# Side-chain replacements in a minibinder against DNA ligase

The target is a DNA ligase, possibly a single domain of the enzyme. The site is largely helical, combining the target's basic R12, R13, R15 and K39 with hydrophobic residues such as V19, W40, V86, L90 and Y93 and the loop residues L31 and I32.

Target sequence: MNRDLAYALIERRRRQILVHSILYYKLDRPLIADHVYDKWAQELIRLQTDYPDIAAHVGYHDEAFQSFTSSTGFDLPLDDPAANRVARDLLTYSERTTK

The binder has 82 residues and three helices, and initially has no reliably modelled position on the target.

Starting binder: NSETALEKLAKEMKEVVEKFSPELDNLKDDEESILKFIDEKLFPFLFKKLGIEDPKIKKAIKIFLEFQTVEFVKEAMEKLKQ

Predicted starting complex, target first:
């Protein structure tokens, strides 16, 4: 995997993980199964282990994700305003389309 | 309730991936090529099909579905090899 792709994937996975951690731990509205989340978390941990110099300088919660070694996102920055807006937008869409 | 609407989205994306099967023959089996295909072809088609126009909702759906869409693409590519 080239290094430019590694930057992009780590940043995307961090956004995914943070949004679903907010849904699960803060909003108590999980939208995916635990095993799917666990798979996402393990893939992020693998990427950060394979590219530690990139992981330190992605520019998206670098310190919070530096020690991310579990399938739980409880210790992540669950108060991030942008990530909370994304989580609430998913809930809004879901509620509007349930018929 | 919320899982029902998101399950429908995942089913719609799976159907979109299957509709794009002819283009998968030429797609490289690497993450960069798959992610580019998803961002440039699959999500725009899904959003147009479902009438989703709000940029905030589009971004949220991409964050939610990207992992499953990669898996749907990889599964479809594997079936073409059989």
């Amino acid at each position: 995997m080239n290094r430019d792709l590694a930057y992009a994937l780590i940043e995307r996975r961090r956004r995914q993980i943070l949004v679903h951690s907010i849904l699960y731990y803060k909003l108590d509205r999980p939208l995916i199964a635990d095993h799917v989340y666990d798979k996402w978390a393990q893939e992020l941990i693998r990427l950060q282990t394979d590219y530690p110099d990139i992981a330190a300088h992605v520019g998206y919660h670098d310190e919070a994700f530096q020690s991310f070694t579990s399938s739980t996102g409880f210790d992540l920055p669950l108060d991030d305003p942008a990530a909370n807006r994304v989580a609430r937008d998913l809930l809004t869409y879901s509620e509007r389309t349930t018929k | 309730n919320s899982e029902t609407a998101l399950e429908k989205l995942a089913k719609e994306m799976k159907e979109v991936v299957e509709k794009f099967s002819p283009e998968l023959d030429n797609l490289k089996d690497d993450e960069e090529s798959i992610l580019k295909f998803i961002d440039e072809k699959l999500f725009p088609f899904l959003f147009k099909k479902l009438g989703i126009e709000d940029p905030k909702i589009k971004k949220a759906i991409k964050i939610f579905l990207e992992f499953q869409t990669v898996e749907f693409v990889k599964e479809a590519m594997e079936k073409l090899k059989q």

All structures and effects on binding are computed, and none has been tested by experiment. Each trial modifies the running best, which changes only when a variant improves on it.

## 1. E32H and I63L

Binder E32 lies in helix 2 and I63 in helix 3, neither with assignable contacts. By the model's reckoning, the variant is a weaker binder than the running best. Its placement remains uncertain, so contacts offer no explanation.

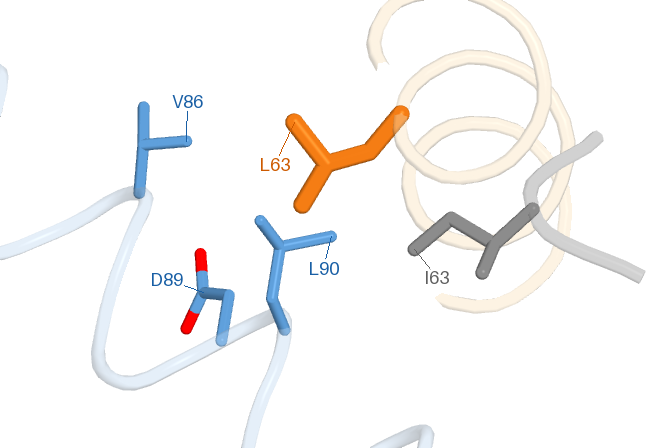
I63L near target V86, D89 and L90, with the old binder overlaid on the new pose, the old side chain gray, the new one orange and target residues blue. Here and below, any dashes link polar atoms that lie close in one sampled model; the text counts only contacts that most of the models share.

## 2. A60F

Binder A60, in helix 3, has no established partner. Swap in phenylalanine and predicted binding ends up weaker. The ring may be too bulky here, but no dependable structure supports that inference.

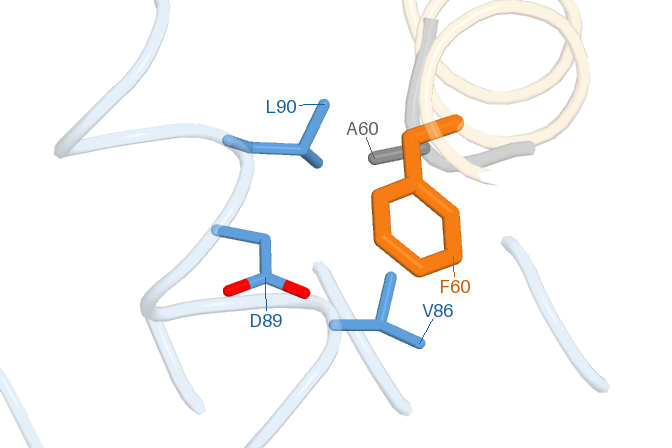
A60F with target V86, D89 and L90.

## 3. E31K and I52R

These replacements put positive charges in the binder's helix 2 and the following loop, where contacts are undefined. Against the running best, the pair likely loses on binding. The complex stays unresolved, leaving the cause open.

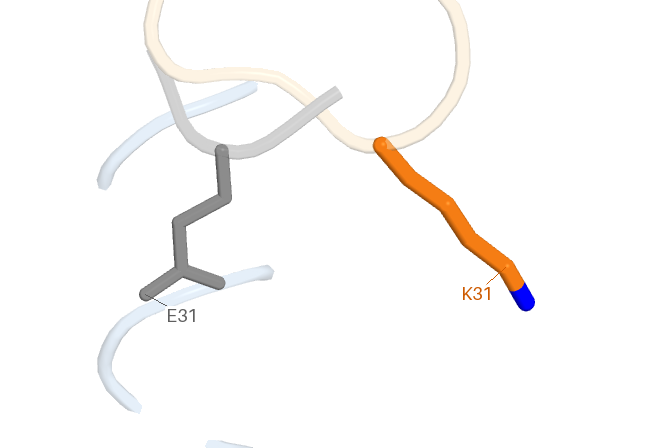
E31K, with the old binder overlaid on the new pose and no target residue close enough to draw.

## 4. L35E and I63L

Binder L35, in helix 2, becomes acidic, and I63L returns in helix 3; neither original residue has known contacts. Once both are made, the predicted interaction is roughly preserved. No clear binding arrangement emerges, and the starting design stays the running best.

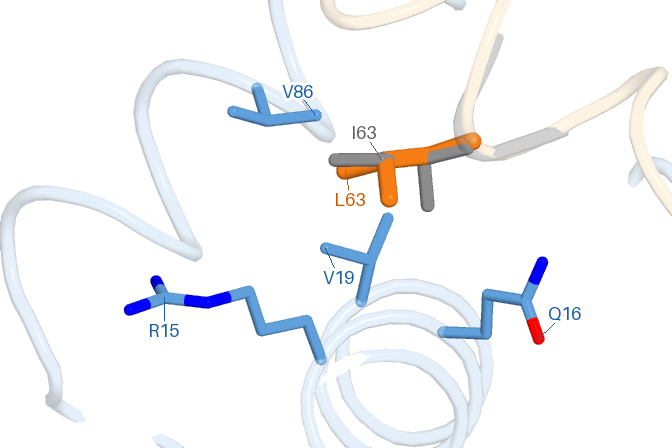
I63L with target R15, Q16, V19 and V86.

## 5. K56S

Binder K56, at the start of helix 3, has no identifiable partner. By the model's reckoning, the K56S variant is a stronger binder, and it becomes the running best. The binder now adopts a defined position, with S56 grazing target D89. So light a contact explains little, although serine often stabilizes the beginning of a helix and may do so here.

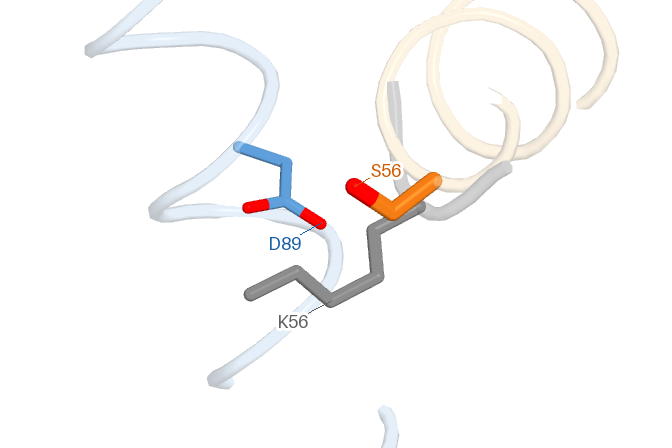
K56S with target D89.

## 6. L9N

Binder L9, in helix 1, rests against target Y93. Swap in asparagine and the design ends up a weaker predicted binder. Its placement becomes uncertain again, perhaps because a polar amide covers the aromatic ring less well than leucine.

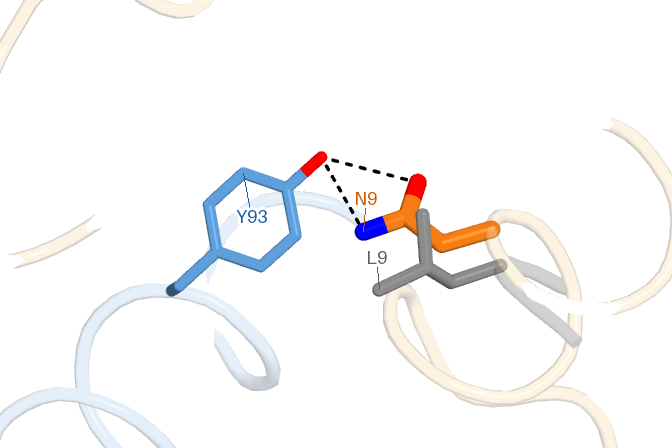
L9N with target Y93.

## 7. E32D and F67D

Binder E32 brushes target L5, while F67, in helix 3, lies against target R13, K39, W40 and E43. Against the running best, this pair likely loses heavily on binding. No reliable complex remains. Removing a ring that spans tryptophan and long charged side chains is a plausible cause, though E32D may contribute.

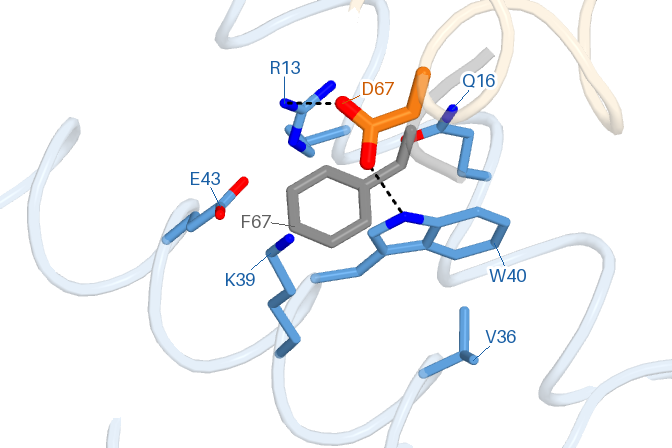
F67D with target R13, Q16, V36, K39, W40 and E43.

## 8. F64P and Q68F

In the binder's helix 3, F64 nestles against target H20, I32 and L90, and Q68 lightly touches target V36 and W40. Once both replacements are made, the modelled interaction is severely undermined. The binder loses its defined position. Proline removes an aromatic ring and probably distorts the helix, but its effect cannot be separated from that of Q68F.

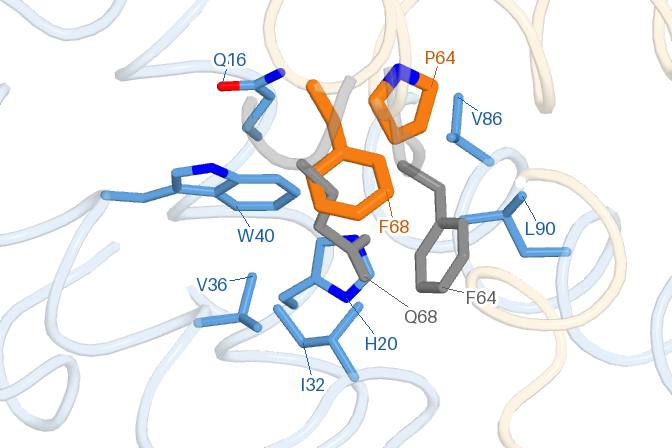
F64P and Q68F with target Q16, H20, I32, V36, W40, V86 and L90.

## 9. A5I and F64E

Binder A5, in helix 1, sits against target S94 and T97, and F64 meets target H20, I32 and L90. By the model's reckoning, the variant is a much weaker binder. Its placement is unreliable. Glutamate is presumably costly to bury beside hydrophobic residues, and isoleucine may also crowd position 5.

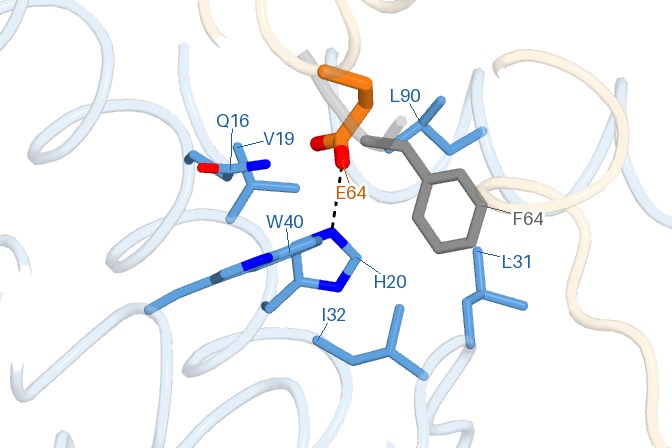
F64E with target Q16, V19, H20, L31, I32, W40 and L90.

## 10. S56T and E66I

Binder S56 grazes target D89, while E66, in helix 3, forms salt bridges with target R12 and R13. Swap in both replacements and predicted binding ends up weaker. The complex is no longer well defined. Isoleucine cannot pair with arginine's charge, which may explain the decline, although threonine could share responsibility.

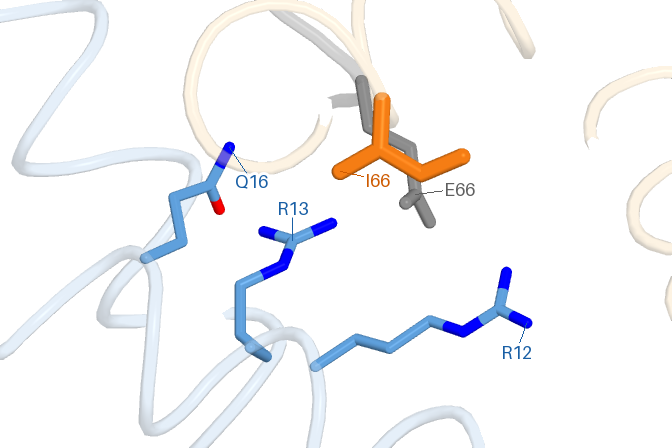
E66I with target R12, R13 and Q16.

## 11. F64Y and E78A

Binder F64 contacts target H20, I32 and L90, whereas E78, farther along helix 3, has no persistent partner. Against the running best, the pair likely wins on binding by a wide margin, and both replacements are carried forward.

Y64 keeps target I32 and L90 and exchanges H20 for L31, while A78 stays clear of the interface. Binder K8 gains a hydrogen bond to target T98, and E32 settles against target L5. Binder A5 trades target T97 for Y93, from which binder L9 and I52 withdraw. Tyrosine may suit the site by retaining the ring and adding a polar tip, but alanine could also help by stabilizing the helix.

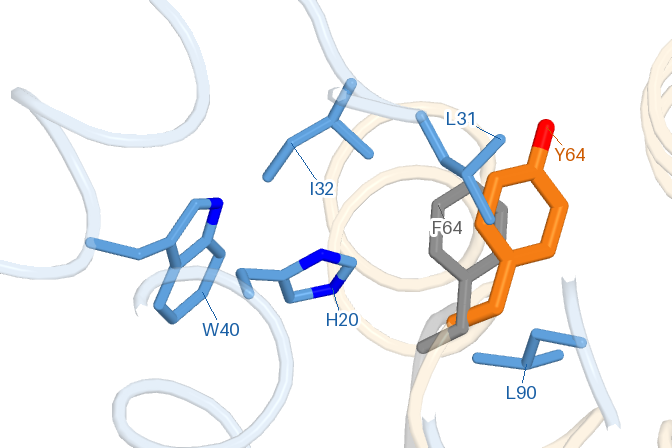
F64Y with target H20, L31, I32, W40 and L90.

## 12. K58R and M77I

Binder K58 and M77, both in helix 3, make no lasting target contact. Once they are replaced, the predicted interaction is greatly undermined. Neither new residue engages the target, and binder E66 gains a hydrogen bond to target Q16, so the contacts do not explain the loss.

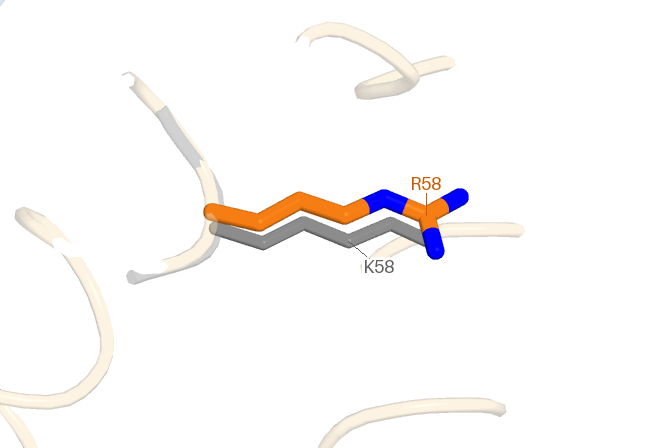
K58R, with no target residue close enough to draw.

## 13. K59M

Binder K59, in helix 3, just reaches target V86. By the model's reckoning, the K59M variant is a far weaker binder. Methionine packs against V86, and binder L35, S56 and I63 gain contacts with target R12, D89 and H20, respectively. However, binder L6 leaves target L90 and Y93, and K8 loses its bond to target T98. The local gain seems to come at the expense of helix 1.

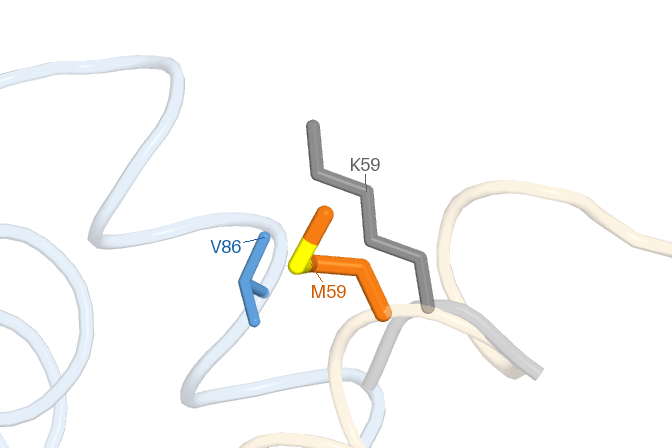
K59M with target V86.

## 14. L6S and I63T

Binder L6, in helix 1, lies against target L31, L90, Y93 and S94, and I63 against target Q16, V19 and V86. Swap in both polar residues and modelled binding ends up much weaker. No dependable placement survives, plausibly because two hydrophobic contacts shrink at once.

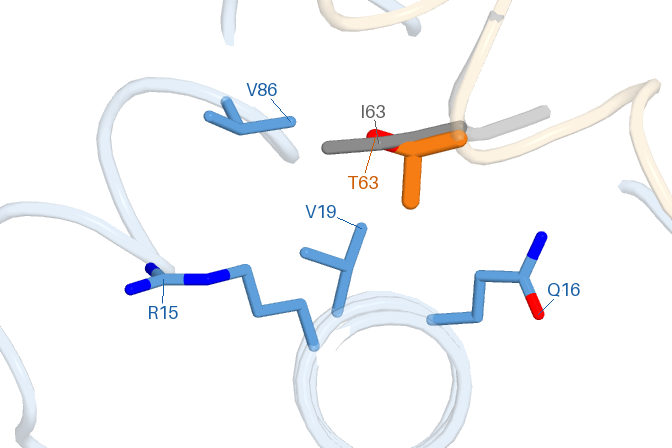
I63T with target R15, Q16, V19 and V86.

## 15. L9I and F67P

Binder L9 now only skims target Y93, while F67 covers target R13, Q16, H20 and W40. Against the running best, the pair likely loses badly on binding. The complex becomes ill defined. Proline in place of a helical aromatic residue is the more suspect change, though neither is isolated.

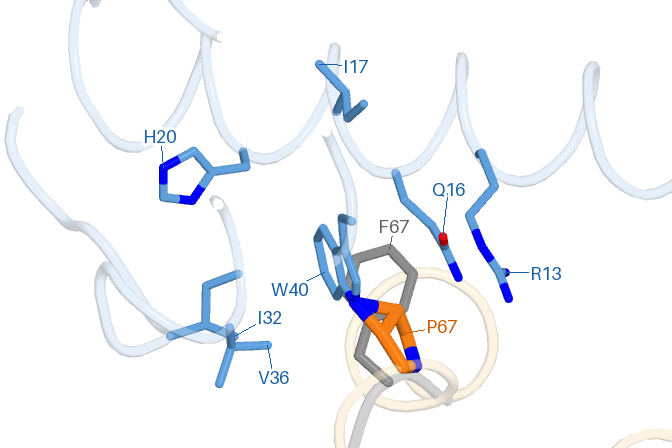
F67P with target R13, Q16, I17, H20, I32, V36 and W40.

## 16. D39N and S56A

Binder D39, in helix 2, forms a salt bridge with target R12, and S56 grazes target D89. Once both are replaced, the computed interaction is sharply undermined. N39 scarcely reaches R12, while A56 still brushes D89. Binder K8 loses its bond to target T98, although A5 regains target T97, and L9 and I52 regain target Y93. The missing charge pair probably matters, as may the loss of serine's hydroxyl.

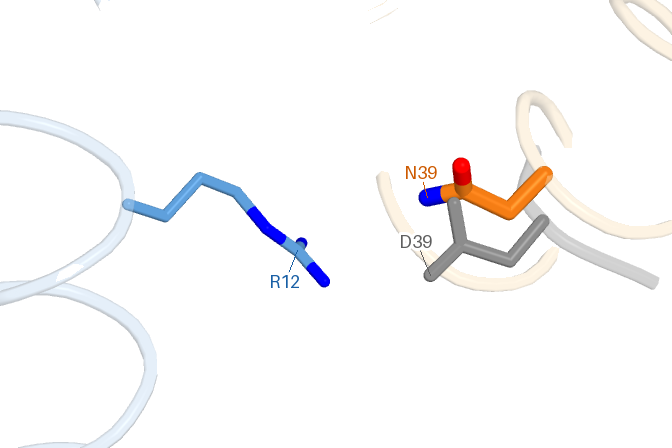
D39N with target R12.

## 17. L6F and F67P

Binder L6 contacts target L31, L90, Y93 and S94, and F67 contacts target R13, Q16, H20 and W40. By the model's reckoning, the variant is a far weaker binder. F6 keeps leucine's partners, but P67 retains only Q16 and W40. Binder L9 gains target Y93, while A5, K8 and I63 lose target Y93, T98 and V19, respectively. The pattern again suggests that position 67 needs its ring and an intact helix, without clearing L6F.

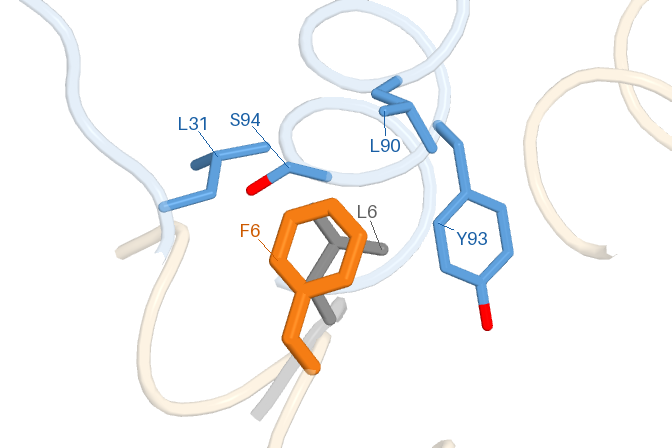
L6F with target L31, L90, Y93 and S94.

## 18. K58R

Binder K58, which has no steady target partner, is now replaced alone. Swap in arginine and predicted binding ends up far weaker. R58 also stays off the target, and binder F67 adds contacts with target I32 and V36. Nothing in these contacts accounts for the decline.

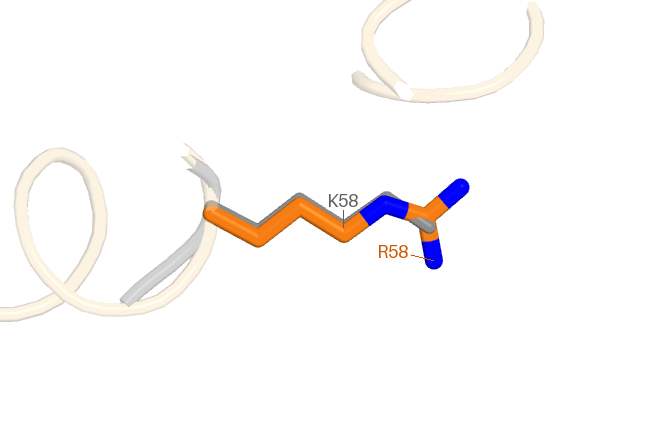
K58R, with no target residue near enough to be shown.

## 19. L50K and K58R

Binder L50, in helix 2, and K58 both lack persistent target contacts. Against the running best, the pair likely wins on binding, and both replacements are kept. Neither new residue engages the target, and binder K59 moves near the like-charged target R15, so contacts do not explain the gain. Because K58R alone is unfavorable, L50K makes the difference in this background, perhaps by altering the binder's internal packing.

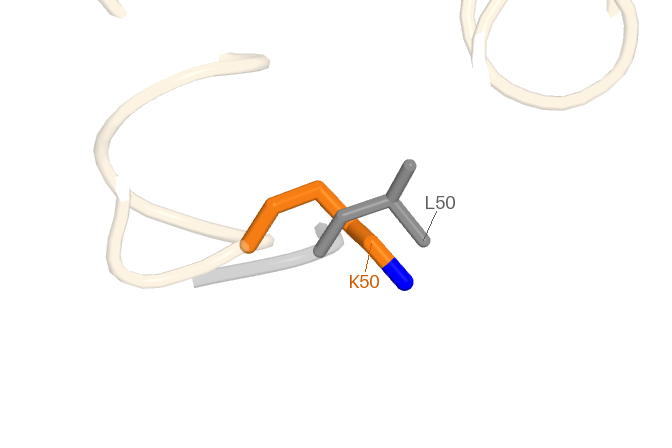
L50K, with no target residue close enough to draw.

## The best design

The overall best comes from trial 19 and carries L50K, K56S, K58R, F64Y and E78A. It has a well-defined modelled interface and is predicted to bind far better than the starting design.

Final binder: NSETALEKLAKEMKEVVEKFSPELDNLKDDEESILKFIDEKLFPFLFKKKGIEDPSIRKAIKIYLEFQTVEFVKEAMAKLKQ

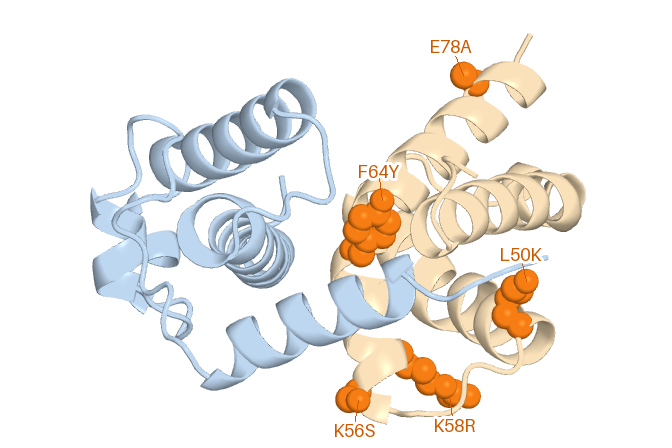
The final complex, with the target pale blue, the binder pale orange and side chains that differ from the start as orange spheres.

## What the target asks of a binder

The predictions favor an aromatic and hydrophobic face on the binder's helix 3. In the final complex, Y64 meets target H20, L31 and L90, F67 covers target L9, R12, R13 and Q16, and I63 meets target Q16, V19 and V86. A small residue appears to suit position 60, beside target L90. In helix 1, binder A5, L6 and L9 gather around target Y93, with K8 hydrogen-bonding to target T98.

Acidic side chains complement the target's basic residues: binder D39 and E66 pair with target R12, and E71 with target K39. Serine is favored over lysine at binder position 56, and arginine at 58 is favored only alongside lysine at 50.

The predictions argue against proline or acidic residues at binder positions 64 and 67, small polar residues at 6, 9 and 63, and removal of the charges at 39 and 66, although most of this evidence comes from paired replacements. They also disfavor methionine at 59, where closer local packing appears to loosen the hold of helix 1.